Editing a minibinder against the C-terminal region of Flavobacterium TonB

The target is the C-terminal region of TonB protein from Flavobacterium: MKKIALLLLVLTATFATAQTGADNRIFSNKEIDVLPVPENGVTLADHFKKNFKPKEKPAEPIKVSFVIEKGGVLRDIKVFGELPDATKKEAVRVIKLLPKWKPGSKGGKTVRVLYTATLNP

The starting minibinder is: GLSLREFFEIAEKYHPFFRRKGLYPELEEFFRIVERYKRNGGEFSSEDIEQILEAFERFEKNKPELKRYLNREDYERLWEFLEFILEEVFQ

Backbone model:
Amino acid sequence: MKKIALLLLVLTATFATAQTGADNRIFSNKEIDVLPVPENGVTLADHFKKNFKPKEKPAEPIKVSFVIEKGGVLRDIKVFGELPDATKKEAVRVIKLLPKWKPGSKGGKTVRVLYTATLNP
Amino acid sequence: GLSLREFFEIAEKYHPFFRRKGLYPELEEFFRIVERYKRNGGEFSSEDIEQILEAFERFEKNKPELKRYLNREDYERLWEFLEFILEEVFQ
Repeated sequence: MKKIALLLLVLTATFATAQTGADNRIFSNKEIDVLPVPENGVTLADHFKKNFKPKEKPAEPIKVSFVIEKGGVLRDIKVFGELPDATKKEAVRVIKLLPKWKPGSKGGKTVRVLYTATLNP
Repeated sequence: GLSLREFFEIAEKYHPFFRRKGLYPELEEFFRIVERYKRNGGEFSSEDIEQILEAFERFEKNKPELKRYLNREDYERLWEFLEFILEEVFQ
């Protein structure tokens, strides 16, 4: 019990600085009014169905995340799940084929979005 | 249902391993995040989601050695806990 309480105390201050205002904040998909979408008008799901060519078909849905900046540029692409490394690399390649997105918005303001999606290619 | 006590017990039982692998900060962060999740009625903030995803990536990187070093039951419980957290992020 004492060790857990000590750990909790140490970590609380580090992330408060990330909330200095709406301009710096990253929002989740669920928190925003207008979702980010690829500029070319395709959905991420349809894009994956067309372009994702793994050597072995995934047994489970693929979880992906990335940050869409206010300028529509993607950062920090991650792929999760019980997948071969080559399949994860192929997923990253496919996401990078959509280099520019229309950014998300909240309250009429463009915001940074942590985009999360589960894909069934 | 997650048992934070069970997660903590595994972290302490295998403390030398987690410290050697540089995974101990991720464990500490998970404790804080789960406590916030409970207090927020079962929801993660976007900041906590970002940290969960970074940590999960590091745990995935170490998965083969985790599987070898932890006994089977502890490994399965640890990974079940981590996957529950990840599923909550993606639901």

Every structure and effect described here is a prediction, and none comes from a binding measurement.

1. K63R+E87D is predicted to bind more tightly than the starting design. Binder Arg63 keeps the salt bridge that lysine made with target Glu82 and also packs against that residue, while the shorter Asp87 still pairs with target Lys63. The pose shifts, and binder Ser46 trades its hydrogen bond to the target's Ile26 backbone for bonds to the Ser28 backbone and Glu31. Neither edit can be credited alone, and both enter the incumbent, the best design so far.

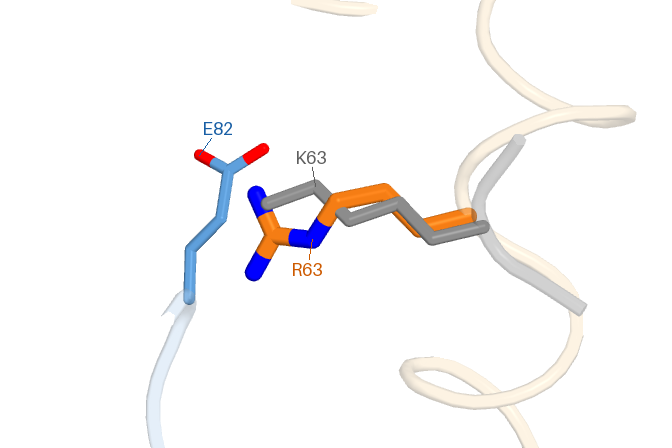
K63R beside target Glu82, with the old side chain in gray, the new one in orange and the target in blue. The close-ups each come from a single predicted structure, whose polar contacts are dashed; the text follows the consensus of the predictions, so the two can differ.

2. With S45N+E54P+E60G+R63H, predicted affinity is much lower, and no reliable complex emerges. Glycine cannot reproduce binder Glu60's salt bridge to target Lys88 or its hydrogen bond to the Gly81 backbone, and the mostly uncharged histidine is a poor partner for target Glu82. Proline and glycine may also destabilize the binder's third helix.

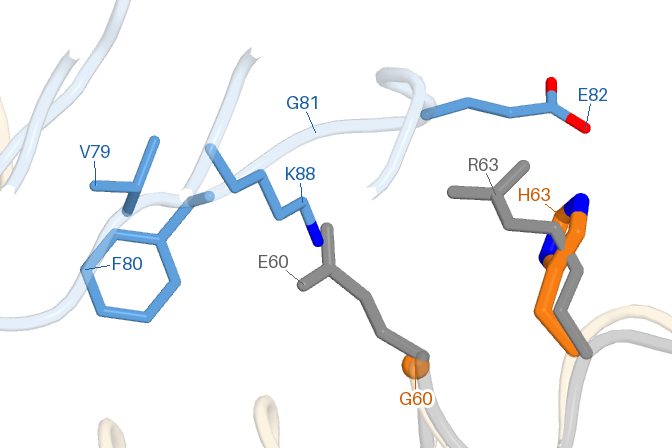
E60G and R63H laid onto the earlier pose, near target Gly81, Glu82 and Lys88.

3. E60A+L86F+V89F+F90W is predicted to bind far more weakly, and its placement is uncertain. In the incumbent, binder Phe90 lies against target Lys63, Val64, Phe80, Thr116 and Ala117, with Leu86 sharing Lys63 and Phe80. Larger side chains may crowd this patch, while alanine removes the acid that pairs with target Lys88.

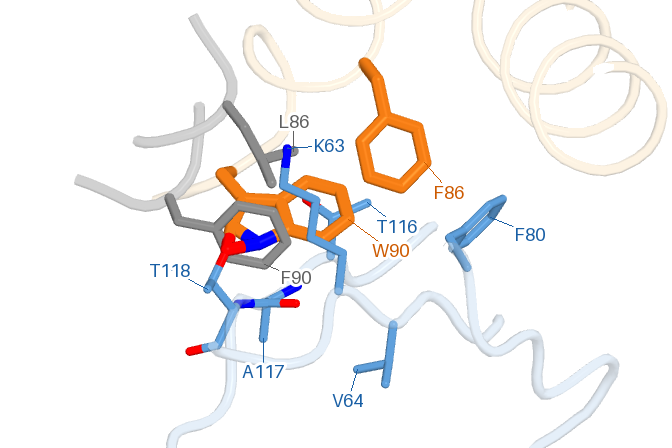
F90W and L86F near target Lys63, Val64, Phe80 and Thr116.

4. Predicted affinity is also much lower for L53Y+F56N+E60L+F90Y, which finds no dependable pose. Binder Leu53, Glu60 and Phe90 all rest on target Phe80 in the incumbent, and Phe56 grazes it. Adding polar groups around that ring, while removing the acid at position 60, plausibly spoils the fit.

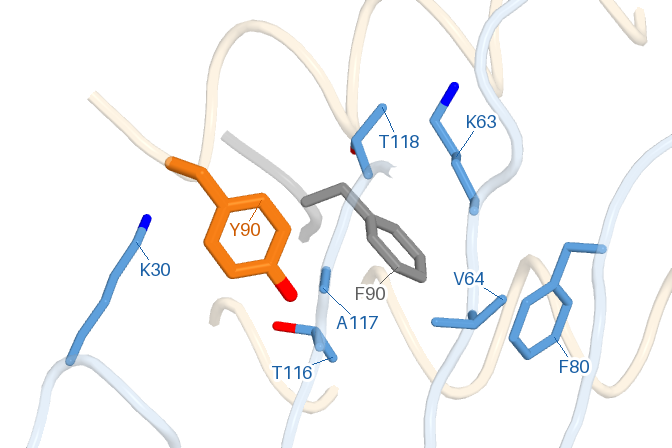
F90Y laid onto the earlier pose, near target Val64, Phe80 and Thr116.

5. L53Y+E54D+E57Q+R63E is predicted to bind much more weakly, with no trustworthy docking. Glutamine cannot keep binder Glu57's salt bridge to target Lys78, and glutamate at binder position 63 would face a like charge in target Glu82. Tyrosine may also be too large for Leu53's place against target Phe80 and Leu114.

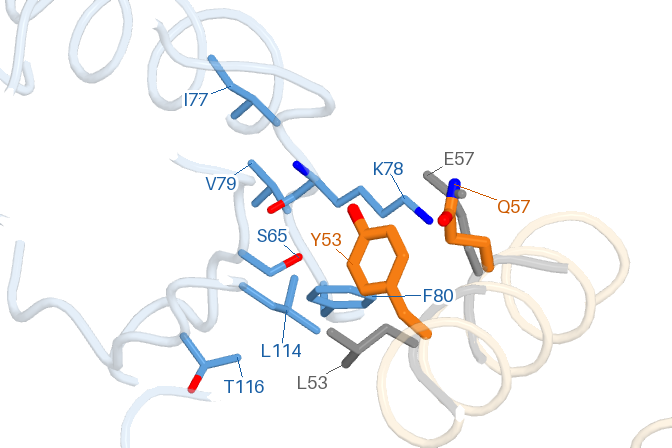
L53Y and E57Q laid onto the earlier pose, near target Lys78, Phe80 and Leu114.

6. For E50P+L53M+E54S+F90A, predicted affinity is far lower. The binder docks in a shifted pose, where Ala90 reaches only target Thr116 and Met53 packs on target Lys78 and Leu114, leaving Phe80. The binder's hydrogen bond to target Gly81 and salt bridge to Glu82 disappear too. Lost nonpolar packing and a proline within the third helix are both likely contributors.

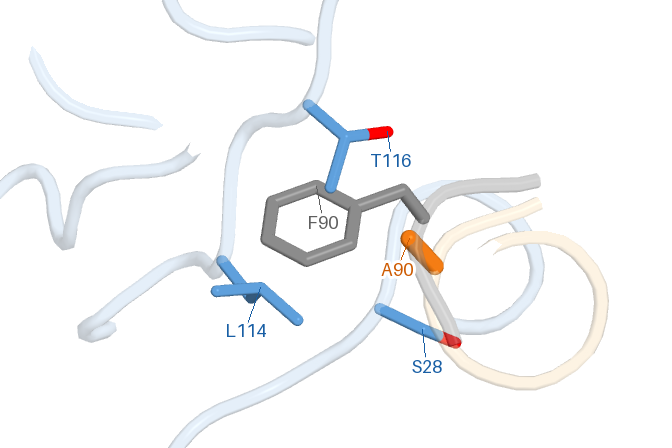
F90A with the old binder laid onto the new pose, near target Ser28, Leu114 and Thr116.

7. D87E+F90M is predicted to bind much more weakly. Binder Glu87 still pairs with target Lys63, as it did at the start, and Met90 keeps most of phenylalanine's neighbors but loses target Phe80. That suggests the contact between the two aromatic rings matters, although binder Ser46 also rearranges and Arg63 stops packing on target Glu82.

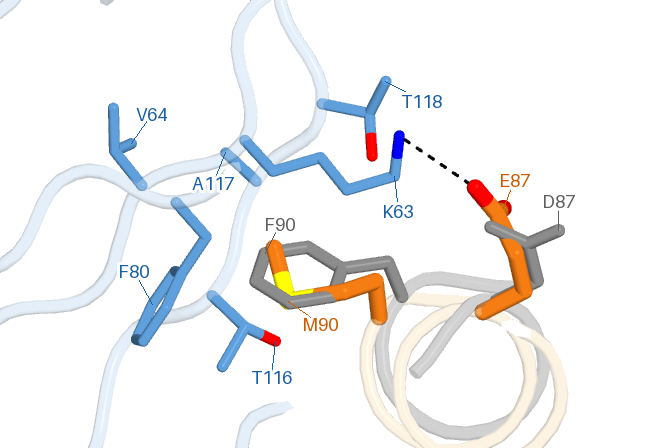
F90M and D87E near target Lys63, Val64, Phe80 and Thr116.

8. With E12N+P16D+S46T+E50L, predicted affinity is higher. Binder Glu50 only brushed target Ile26 and Leu114, whereas leucine packs on both, a natural match for these nonpolar side chains. Binder Thr46 preserves serine's hydrogen bonds to target Ser28 and Glu31, and packs on Ser28 as well as Phe27. Positions 12 and 16 make no lasting contact, so the added packing is the likelier explanation. All four edits join the incumbent.

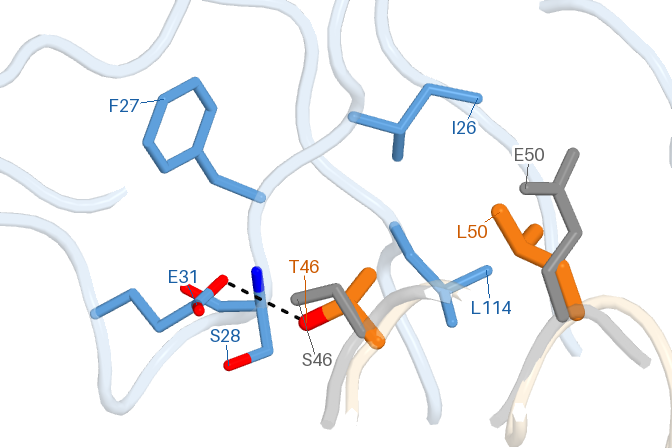
S46T and E50L near target Ile26, Phe27, Ser28, Glu31 and Leu114.

9. T46S+L53K+E57F+F90K is predicted to bind far more weakly and has no convincing pose. Serine served at position 46 before, so suspicion falls on the other edits. Lysines put charge where binder Leu53 and Phe90 covered nonpolar target surface, and phenylalanine gives up the salt bridge to target Lys78.

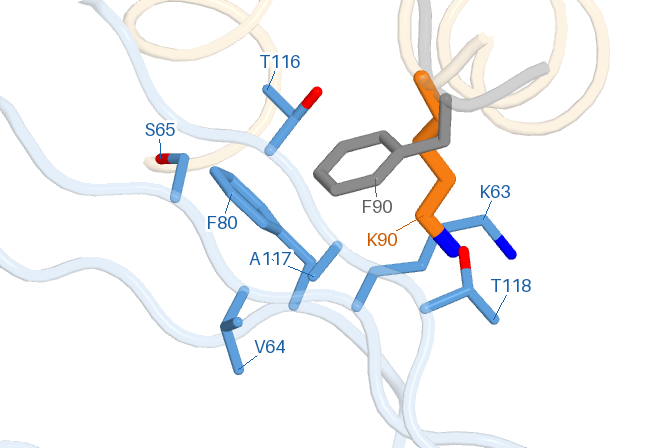
F90K laid onto the earlier pose, near target Lys63, Val64 and Phe80.

10. Predicted affinity for E47K+L53W+D87W+F90Y is much lower, and the docking is unresolved. Binder Glu47 had no persistent contact to lose. The other edits enlarge Leu53 and Phe90 beside target Phe80 and remove the acid paired with target Lys63, so crowding and lost charge pairing may both contribute.

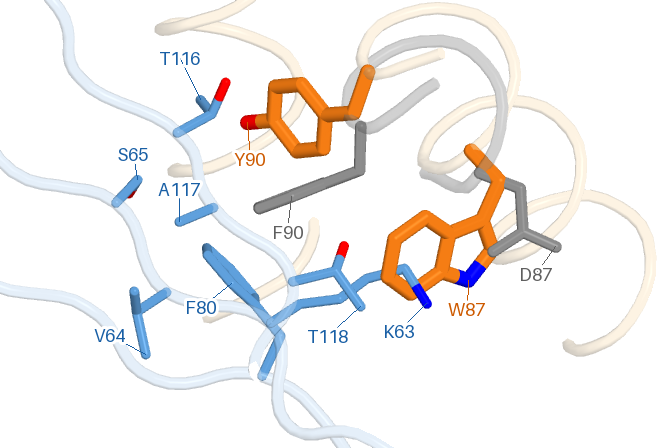
F90Y and D87W laid onto the earlier pose, near target Lys63, Phe80 and Thr116.

11. E35Q+P64K leaves predicted affinity about the same. Neither binder position, in the second and third helices respectively, holds a contact with the target before or after, which fits the neutral result. The incumbent stays.

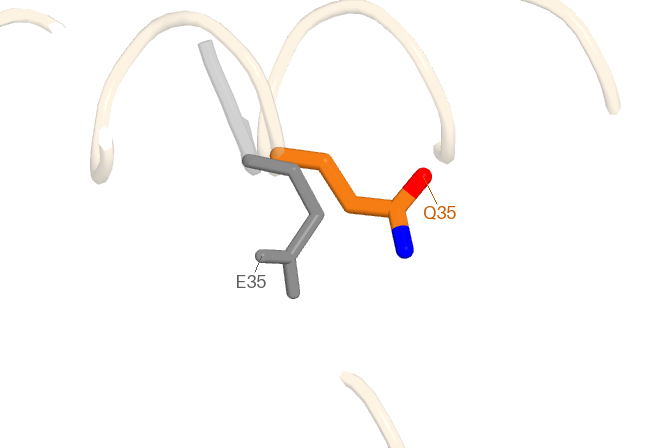
E35Q, with no target residue close enough to be drawn.

12. F56P+D87E+F90Y+Q91N is predicted to bind much more weakly, without a credible pose. Proline removes binder Phe56's packing on target Phe80 and may kink the third helix, while tyrosine adds a hydroxyl to the closely surrounded ring at position 90. The other edits look milder, since glutamate has paired with target Lys63 before and binder Gln91 only skims target Lys30.

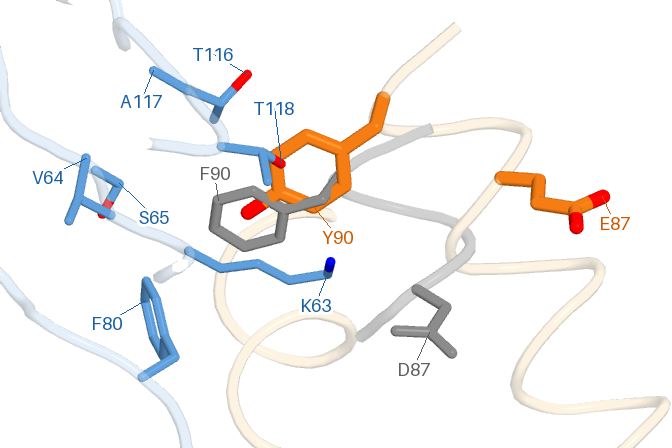
F90Y and D87E near target Lys63, Val64, Phe80 and Ala117.

13. With E57R+L86F+D87L+F90L, predicted affinity is far lower and the binder cannot be placed reliably. Arginine would confront target Lys78 with a like charge, and Leu87 cannot form a salt bridge with target Lys63. Exchanging the binder's leucine and phenylalanine at 86 and 90 preserves nonpolar bulk, but probably not the shape that fits target Phe80.

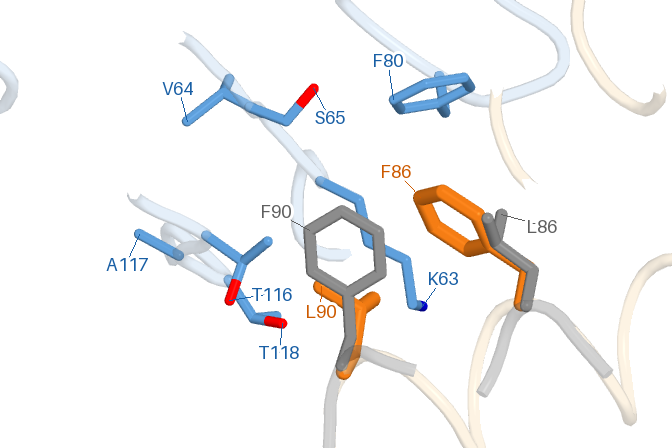
F90L and L86F laid onto the earlier pose, near target Lys63, Val64 and Phe80.

14. F8V+H15E+E57D+E60D is predicted to bind more tightly. The pose shifts, with new contacts to the target's N-terminal helix: binder Glu15 forms a salt bridge with Lys3, binder Arg32 packs on Leu8, and binder Val8 lightly touches Met1 and Ile4. Binder Asp60 keeps its bonds to target Gly81 and Lys88 but leaves Phe80, and Asp57 packs on target Lys78 without the former salt bridge. The wider interface may outweigh these losses, though no edit is tested alone. This candidate becomes the incumbent.

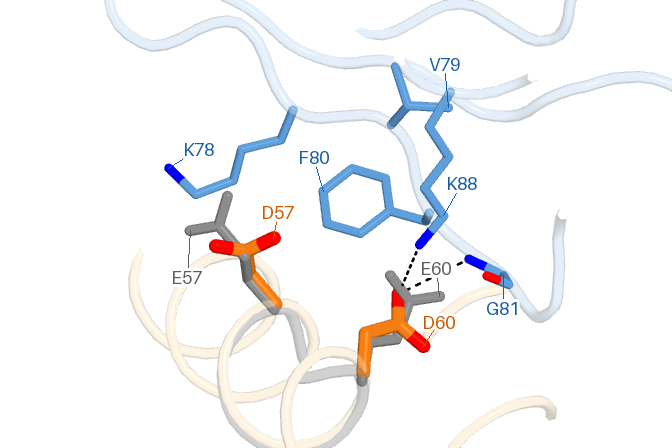
E60D and E57D with the old binder laid onto the new pose, near target Lys78, Gly81 and Lys88.

15. For A11L+I49T+D60G+R63M, predicted affinity is much lower. Binder Thr49 still packs on target Leu114, and Leu11 loses only a faint touch with target Ile4. Gly60 and Met63, however, no longer engage target Gly81, Lys88 or Glu82, and in the shifted pose binder Lys67 also parts from Glu82. Losing this polar cluster is the most plausible cause.

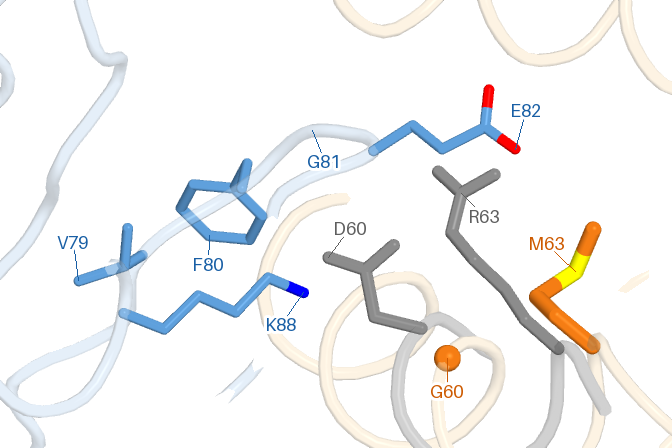
D60G and R63M near target Gly81, Glu82 and Lys88.

16. E35Q+E54D is predicted to bind about as tightly as the incumbent. Binder Asp54 retains the salt bridge that glutamate now makes with target Lys78 and no longer lies close to the like charge of target Asp76, while position 35 remains out of contact. The contacts do not explain why this apparent relief brings no gain, and the edits are not kept.

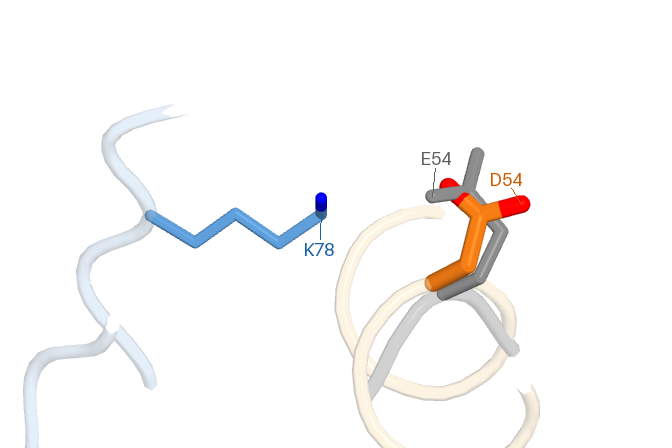
E54D beside target Lys78.

The best design is candidate 14, which carries F8V+E12N+H15E+P16D+S46T+E50L+E57D+E60D+K63R+E87D. It has a confidently modelled interface and is predicted to bind far more tightly than the starting design.

Its sequence is: GLSLREFVEIANKYEDFFRRKGLYPELEEFFRIVERYKRNGGEFSTEDILQILEAFDRFDKNRPELKRYLNREDYERLWEFLEFILDEVFQ

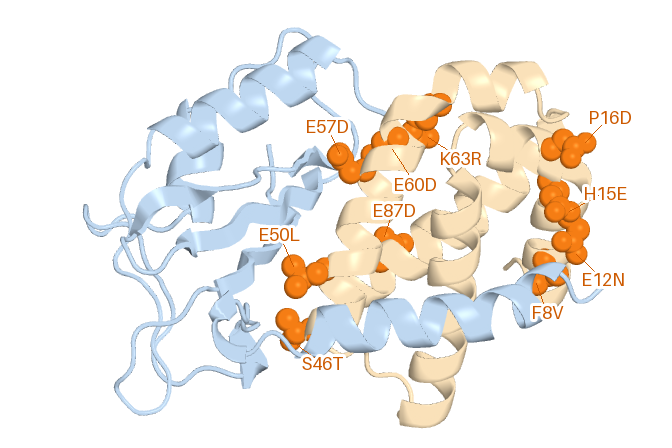
The final complex, with the target in pale blue, the binder in pale orange and the side chains that differ from the start as orange spheres.

The predictions favor a nonpolar core over the target's strands. Binder Leu53, Phe56, Leu86 and Phe90 gather around target Phe80, while Ile49, Leu50 and Leu53 cover target Leu114. Phenylalanine at 90 and leucine at 53 look especially worth keeping: every candidate replacing either has much lower predicted affinity, although each also carries other edits.

Around that core, the predictions favor complementary polar groups. The binder should offer an acid at 60 for target Lys88 and the Gly81 backbone, an acid at 87 for target Lys63, acids at 54 and 57 near target Lys78, and positive charges at 63 and 67 for target Glu82. A small hydroxyl side chain at 46 suits target Ser28 and Glu31. The target's N-terminal helix offers further surface, with binder Glu15 pairing with its Lys3, and binder Tyr24, Glu28, Phe31 and Arg32 lying along its nonpolar Ile4, Leu7, Leu8 and Leu11.

The predictions argue against added bulk or charge in the core, removing or reversing the paired charges, and placing proline or glycine along the contact stretch of the third helix.